The binder covered a mostly helical surface on HigA, a bacterial addiction module antidote protein. Valine, proline, leucine, methionine and aromatic side chains formed a largely nonpolar patch there, accompanied by charged residues on the helices and neighboring loops.

Target sequence: MKKNRENQDSGNDRRPRHPGEVLKSVYLEPLGITQQDLADHLGITRVRINEVVLGKRAITHDTAIRLARFFDTTVEYWLGMQSDISLWEAKKNNEEEYRKIIPFKDIIKNKQ

Starting minibinder, 65 residues: MSIEEYEREVAALIKKFLEEGMSPEDAAEKAIKEVEENSPSGLIFDSDEVEAFFLLAKLLKLLMQ

Predicted starting complex, target first:
């Protein structure tokens, strides 16, 4: 019976792993794959790979598909990590602004 | 210790255990457990990182052949 670890993230203050950081530290470094090698294999530029690794460029659907094919992952693996960090950063940076939004149900409740 | 440093420890342990003859699955499982148990902060890798380490072990095994 496989343990479902995908749901362990609630209530934890830990920043989600940036997919570029995972790509670098868990795949490229241990496997001895340079950024240039990866770029050549994926058919995209080394500059794009470097920007993803440094967190300057989000993983797009196209890049996620290429990475999933190359490393034998799902596409959702890469896109999910990108979504998680983007959402976390939005919440951290704009929490007060989002809290100003009154849920529709509360607007209607107050008009009763 | 940064999450990157913990990840490097896991990768290094996986390589060691594979060299000792463990299966990729056992090497990844043991490496993850050792790093998590020895972390002062109580680190627990999320499911995406765990999946990555199991795949890394399989790829490292292939590379060693």
């Amino acid at each position: 019976m496989k343990k479902n670890r995908e749901n362990q993230d609630s209530g934890n203050d830990r920043r989600p792993r940036h997919p570029g950081e995972v790509l670098k530290s868990v795949y490229l470094e241990p496997l001895g794959i340079t950024q240039q090698d990866l770029a050549d294999h994926l058919g995209i530029t080394r500059v794009r790979i470097n920007e993803v690794v440094l967190g300057k460029r989000a993983i797009t659907h196209d890049t996620a598909i290429r990475l999933a094919r190359f490393f034998d992952t799902t596409v959702e693996y890469w896109l999910g990590m990108q979504s998680d960090i983007s959402l976390w950063e939005a919440k951290k940076n704009n929490e007060e602004e989002y809290r100003k939004i009154i849920p529709f149900k509360d607007i209607i409740k107050n008009k009763q | 210790m940064s999450i990157e440093e913990y990840e490097r420890e896991v990768a290094a342990l996986i390589k060691k255990f594979l060299e000792e003859g463990m299966s990729p699955e056992d090497a990844a499982e043991k490496a993850i457990k050792e790093v998590e148990e020895n972390s002062p902060s109580g680190l627990i890798f999320d499911s995406d990182e765990v999946e990555a380490f199991f795949l890394l072990a399989k790829l490292l095994k292939l590379l060693m052949q």

The binder's first helix ran along target Arg17, Ser25, Val26, Glu29 and Pro30. Its third helix shared part of that stretch and also reached target Tyr27, Leu31, Tyr77 and Met81. All structures and binding changes were computed rather than measured, with each variant judged by how a structure prediction model scored its interface.

Trial 1 combined two binder mutations, Ile44Gln and Leu59Phe. Ile44, in a loop, grazed target Gln8, while Leu59 in the third helix rested on target Leu31. The pair ranked far higher than the start and became the working design. Gln44 only brushed target Arg14, but Phe59 contacted both Leu31 and Phe71. The larger ring plausibly covered more nonpolar surface, although neither mutation was tested alone.

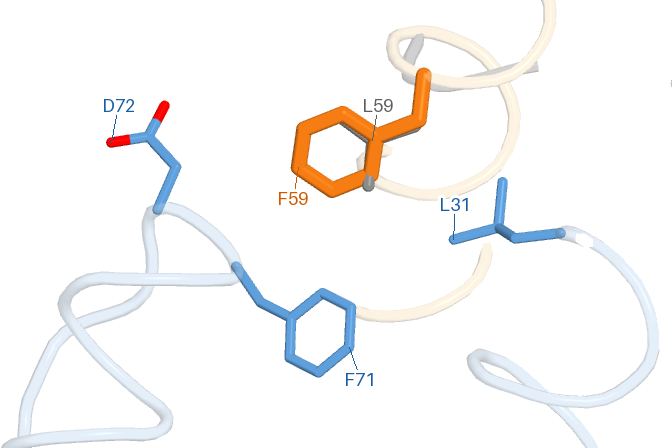
Leu59Phe beside target Leu31, Phe71 and Asp72, with the old side chain gray, the new one orange and target residues blue. Here and below, any dashes link polar atoms that lie close in one sampled model; a bond that most other predictions lack is treated as absent in the text.

In trial 2, Leu63Lys replaced a third-helix leucine that scarcely reached target Leu31. The ranking was about the same, and the working design stood. The lysine hydrogen-bonded to the Leu31 backbone, a bond that may have offered little over bonding to water.

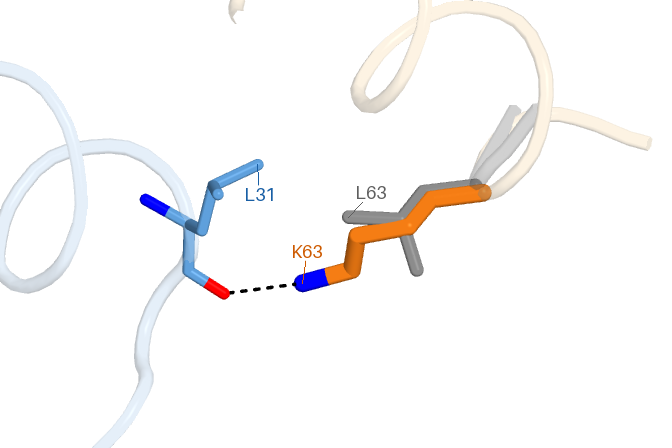
Leu63Lys beside target Leu31.

Trial 3, Glu51Gln, neutralized a third-helix residue lying against target Tyr77. Predicted affinity hardly moved, so Glu51 stayed. Glutamine made the same contact, suggesting that it did not depend on charge.

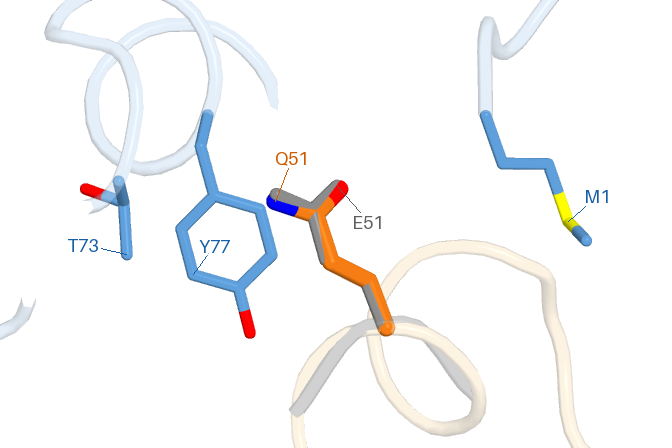
Glu51Gln with target Met1, Thr73 and Tyr77.

Trial 4 made Ile3Gln in the first helix, where isoleucine leaned on target Arg17. This mutation was expected to reduce affinity greatly and was dropped. Gln3 still touched Arg17, but binder Glu4 lost its salt bridge to that arginine and approached the like-charged target Glu29. Binder Asp48 also lost its contact with target Lys3 and its backbone hydrogen bond to Tyr77. The branched, nonpolar isoleucine may have helped seat the whole binder.

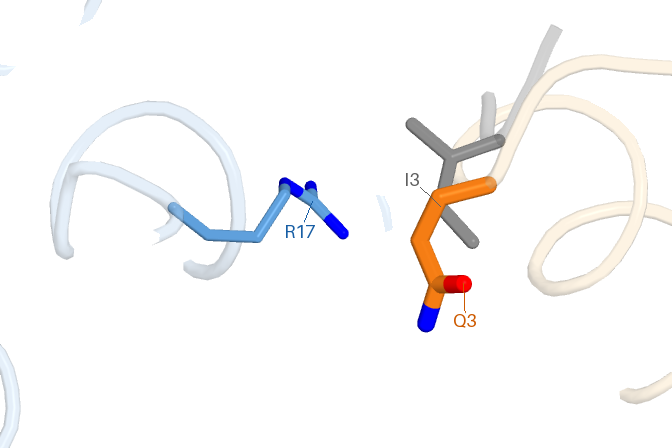
Ile3Gln beside target Arg17.

Trial 5 paired Asp48Ile with Phe53Tyr in the third helix. Asp48 touched target Lys3 and Met81, bonded through its backbone to Tyr77 and sat near the like-charged Asp84; binder Phe53 lay on target Val26. The variant ranked far lower and was set aside. The binder shifted, leaving Ile48 against Tyr77 without the hydrogen bond and Tyr53 on Val26. Either mutation could have been responsible.

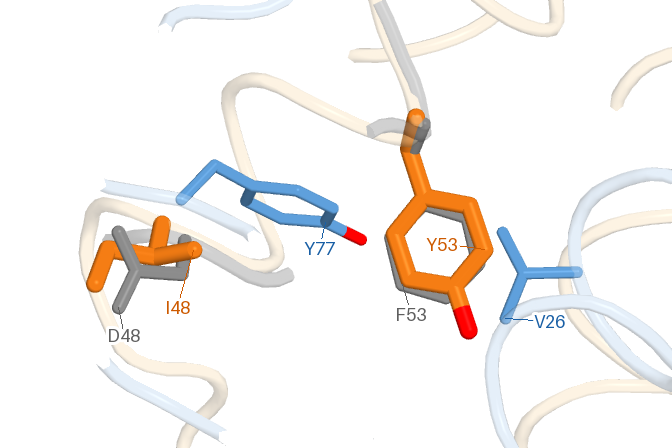
Asp48Ile and Phe53Tyr with target Val26 and Tyr77, the old binder laid onto the new pose.

Trial 6 changed that aspartate alone, with Asp48Glu lengthening the side chain beside target Lys3, Tyr77 and Met81. The result was inferior by the score and was not kept. Glutamate lost those contacts yet remained near target Asp84, so it probably retained the repulsion without the compensating fit.

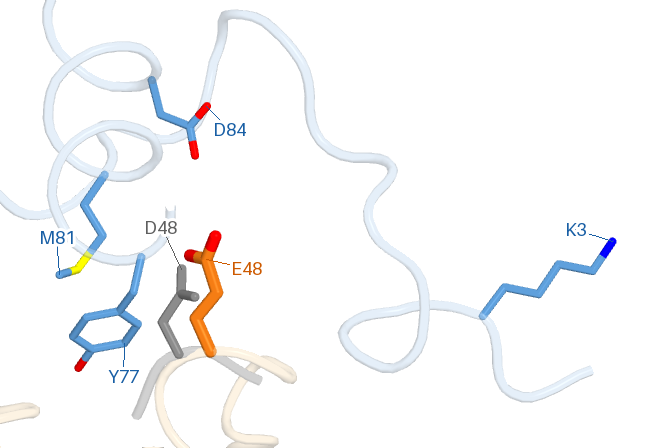
Asp48Glu with target Lys3, Tyr77, Met81 and Asp84.

In trial 7, Glu4Gln altered a first-helix residue that formed a salt bridge with target Arg17. It ranked about level with the working design, which was retained. Gln4 only skimmed the arginine, so this bridge apparently contributed little.

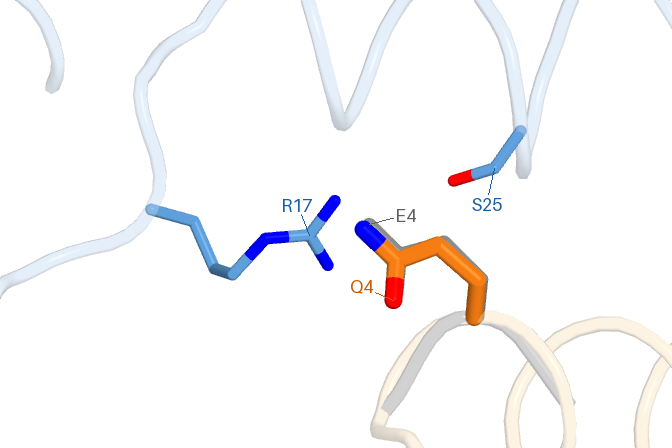
Glu4Gln with target Arg17 and Ser25.

Trial 8 introduced Glu7His one turn along, where glutamate paired with target Arg17, hydrogen-bonded to Ser25 and touched Val26. The variant was expected to be a stronger binder and became the working design. Histidine kept the hydrogen bond and lay against both Ser25 and Val26. Binder positions 4 and 7 both lost their bridges to Arg17, and Glu4 settled beside target Glu21. A ring able to pack and hydrogen-bond at once seemed to suit this spot better than a negative charge.

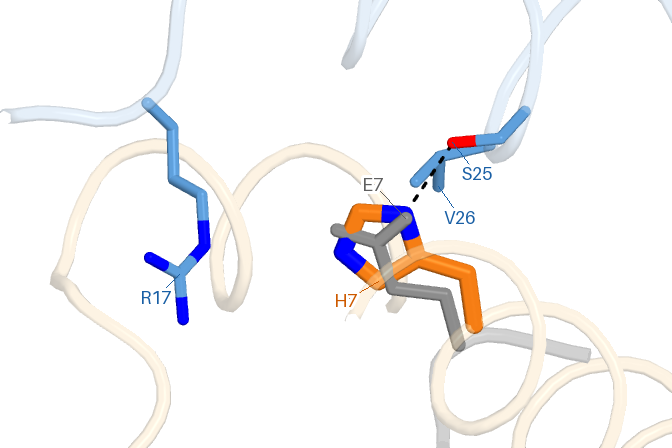
Glu7His with target Arg17, Ser25 and Val26.

Trial 9, His7Ile, exchanged that ring on target Ser25 and Val26 for a branched hydrocarbon. It ranked far worse, and His7 stayed. Isoleucine touched both residues but could not hydrogen-bond to Ser25, and binder Lys15 lost its bond to the backbone of target Pro30. Since glutamate and histidine had both bonded to Ser25, that serine probably needed a polar partner.

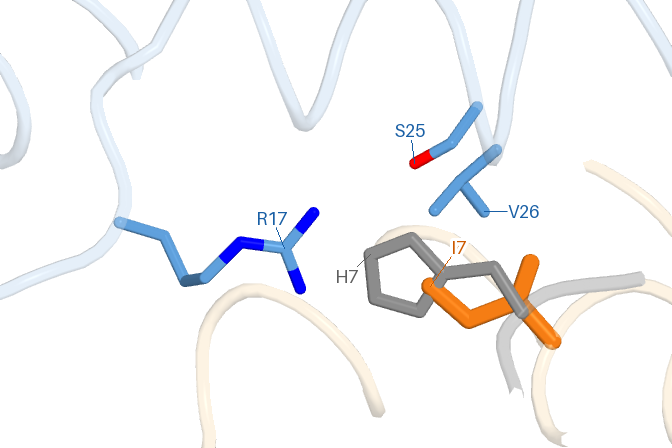
His7Ile with target Arg17, Ser25 and Val26.

In trial 10, Phe53Trp enlarged the third-helix ring resting on target Val26. The variant was expected to be a much weaker binder and was discarded. Tryptophan still met Val26, so the contacts did not explain the drop. A site with little room beyond a phenyl ring was one possibility, compatible with the earlier variant containing Tyr53.

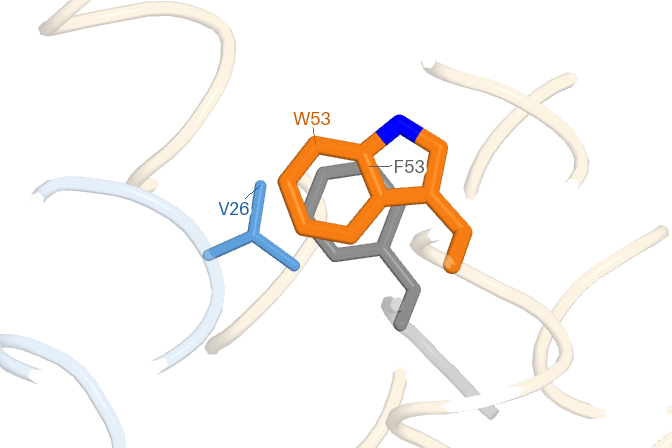
Phe53Trp beside target Val26.

Trial 11 tested Asp48Tyr. In the working design, Asp48 now formed salt bridges with target Lys3 and Arg5, touched Tyr77 and Met81, and still lay near Asp84. The mutation was expected to enhance affinity and was carried forward. Tyrosine gave up the bridges but preserved the backbone hydrogen bond to Tyr77, spread across Tyr77, Gly80 and Met81, and hydrogen-bonded to Asp84 and the Gly80 backbone. Unlike isoleucine or glutamate, it offered a broad ring and a hydroxyl, which likely turned a repelling neighbor into a partner.

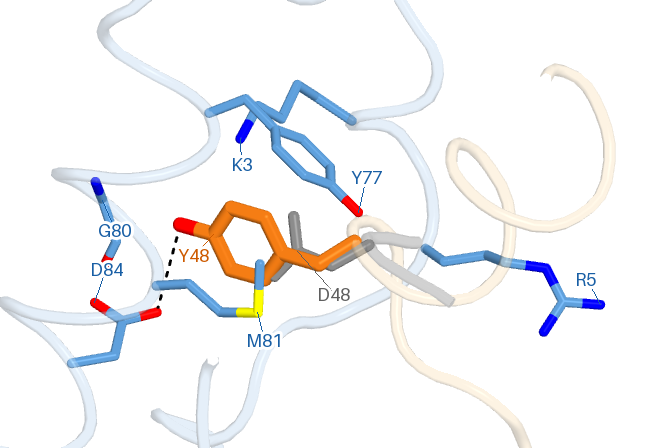
Asp48Tyr with target Lys3, Arg5, Tyr77, Gly80, Met81 and Asp84.

Trial 12, Met22Leu, changed a binder loop residue with no lasting target contact. The ranking was essentially unchanged, and methionine stayed. Leucine was likewise away from the interface.

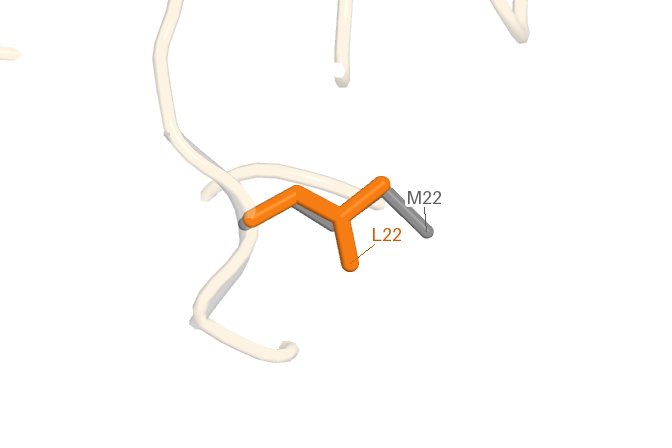
Met22Leu, with no target residue close enough to be drawn.

In trial 13, Glu49Arg reversed the charge of a third-helix residue held against target Arg17 by a salt bridge. The variant was far inferior by the score and was rejected. Arg49 reached target Val22 and paired with Glu21, but placed positive charge beside Arg17. Binder Ile3 and Glu4 lost touch with Glu21, and binder Arg8 lost its bridge to target Glu29. Repulsion and a disturbed first helix probably outweighed the new pairing.

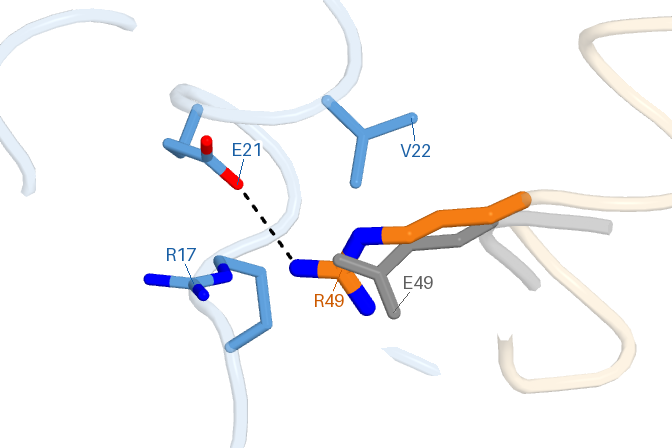
Glu49Arg with target Arg17, Glu21 and Val22.

Trial 14 made Leu43Gln in a binder loop at the fringe of target Arg17. Expected affinity stayed much the same, and the mutation was not adopted. Glutamine made equally glancing contact, which may explain why polarity mattered little.

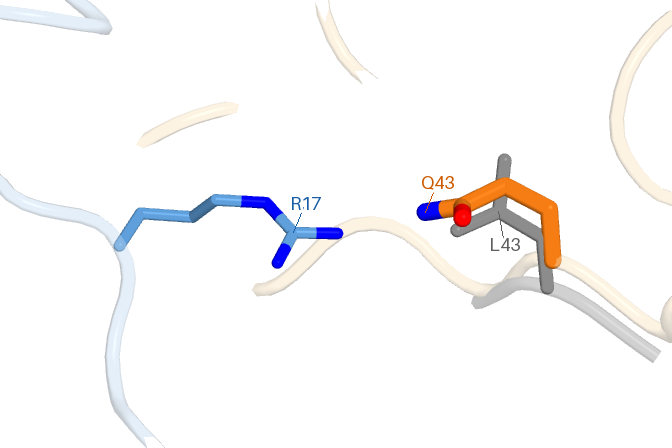
Leu43Gln beside target Arg17.

Trial 15, Gln44Glu, charged the next loop residue, which brushed target Arg5. It ranked about the same, leaving Gln44 in place. Despite the opposite charge nearby, glutamate found no steady partner.

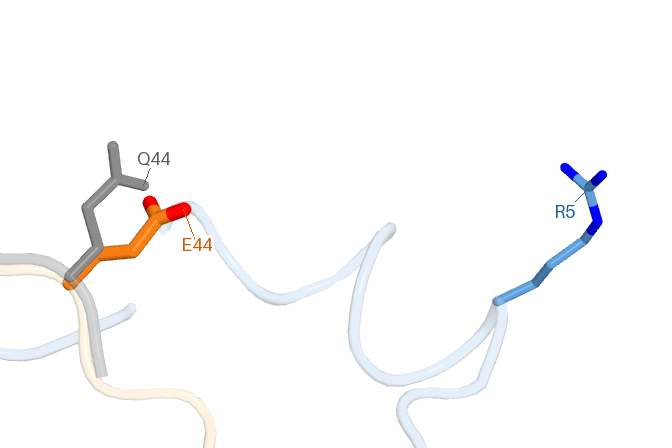
Gln44Glu beside target Arg5.

In trial 16, Arg8Tyr replaced the first helix's salt bridge partner for target Glu29. The two designs were comparable by the score, so Arg8 remained. Tyrosine lay against target Ser25 and Glu29 and hydrogen-bonded to the latter, while binder Glu4 gained a bridge to target Lys24. This looked like an even exchange of interactions.

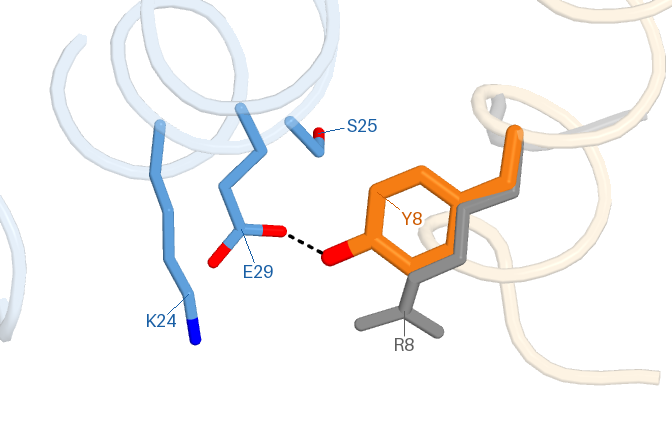
Arg8Tyr with target Lys24, Ser25 and Glu29.

Trial 17, Val50Met, lengthened a third-helix side chain touching target Arg5. No real change in affinity was predicted, and valine was kept. Methionine made no persistent target contact, suggesting that this one was dispensable.

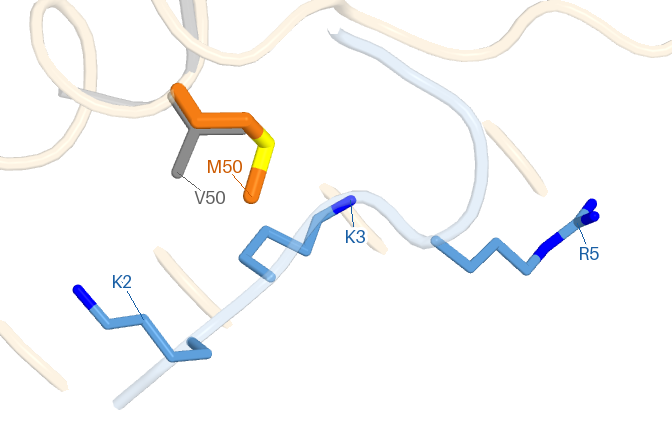
Val50Met with target Lys2, Lys3 and Arg5.

Trial 18 placed Ser47Lys early in the third helix, where serine lightly touched target Lys2 and Arg5. The variant ranked on a par with the working design and did not replace it. Lysine lay along Arg5, while binder Lys15 lost its bond to target Pro30; the effects may have been small or offsetting.

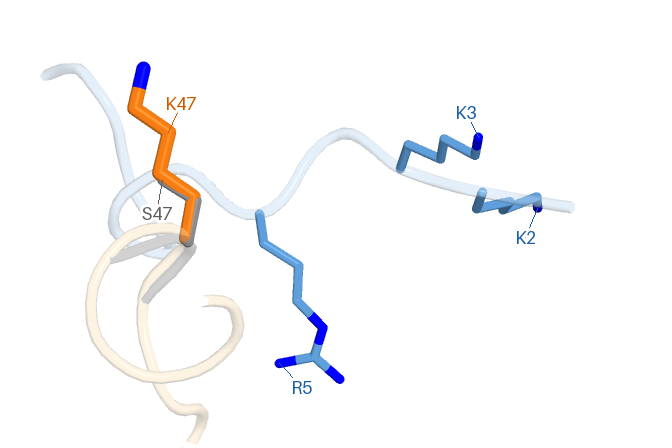
Ser47Lys with target Lys2, Lys3 and Arg5.

Trial 19 combined Glu4Leu and Leu43Val. Glu4 contacted target Ser25 and the like-charged Glu21, while Leu43 grazed target Arg17. The ranking scarcely changed, and neither mutation was kept. Both new residues touched those neighbors only faintly, and binder Ile3 lost contact with Glu21. Any relief of repulsion may have been balanced by lost packing.

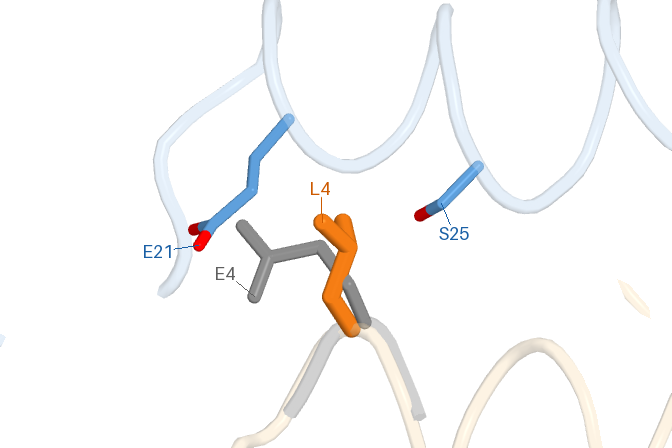
Glu4Leu with target Glu21 and Ser25.

The best design overall was that of trial 11, carrying Glu7His, Ile44Gln, Asp48Tyr and Leu59Phe. It ranked far higher than the start, and its interface was predicted with confidence.

Its sequence: MSIEEYHREVAALIKKFLEEGMSPEDAAEKAIKEVEENSPSGLQFDSYEVEAFFLLAKFLKLLMQ

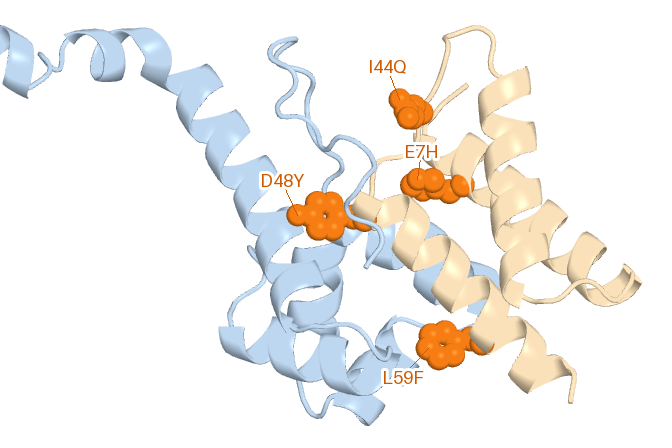
The whole final complex, with the target pale blue, the binder pale orange and side chains that differ from the start as orange spheres.

Taken together, the predictions favored a binder that covered target Val26, Tyr27, Pro30, Leu31 and Phe71 with nonpolar side chains, here Ala11, Ala52, Phe53, Leu56, Phe59 and Leu60. Of these, only positions 53 and 59 were varied, the latter only within a pair. They also favored rings that both packed and hydrogen-bonded: histidine at binder position 7 for target Ser25, and tyrosine at 48 for target Gly80 and Asp84. Target Arg17 was best served by nonpolar Ile3 and acidic Glu49.

The predictions argued against glutamine at binder position 3, isoleucine at 7, glutamate at 48, arginine at 49, tryptophan at 53, and Ile48 combined with Tyr53. Positions 4, 8, 22, 43, 44, 47, 50, 51 and 63 tolerated the substitutions tried, and an added contact there did not by itself raise predicted affinity.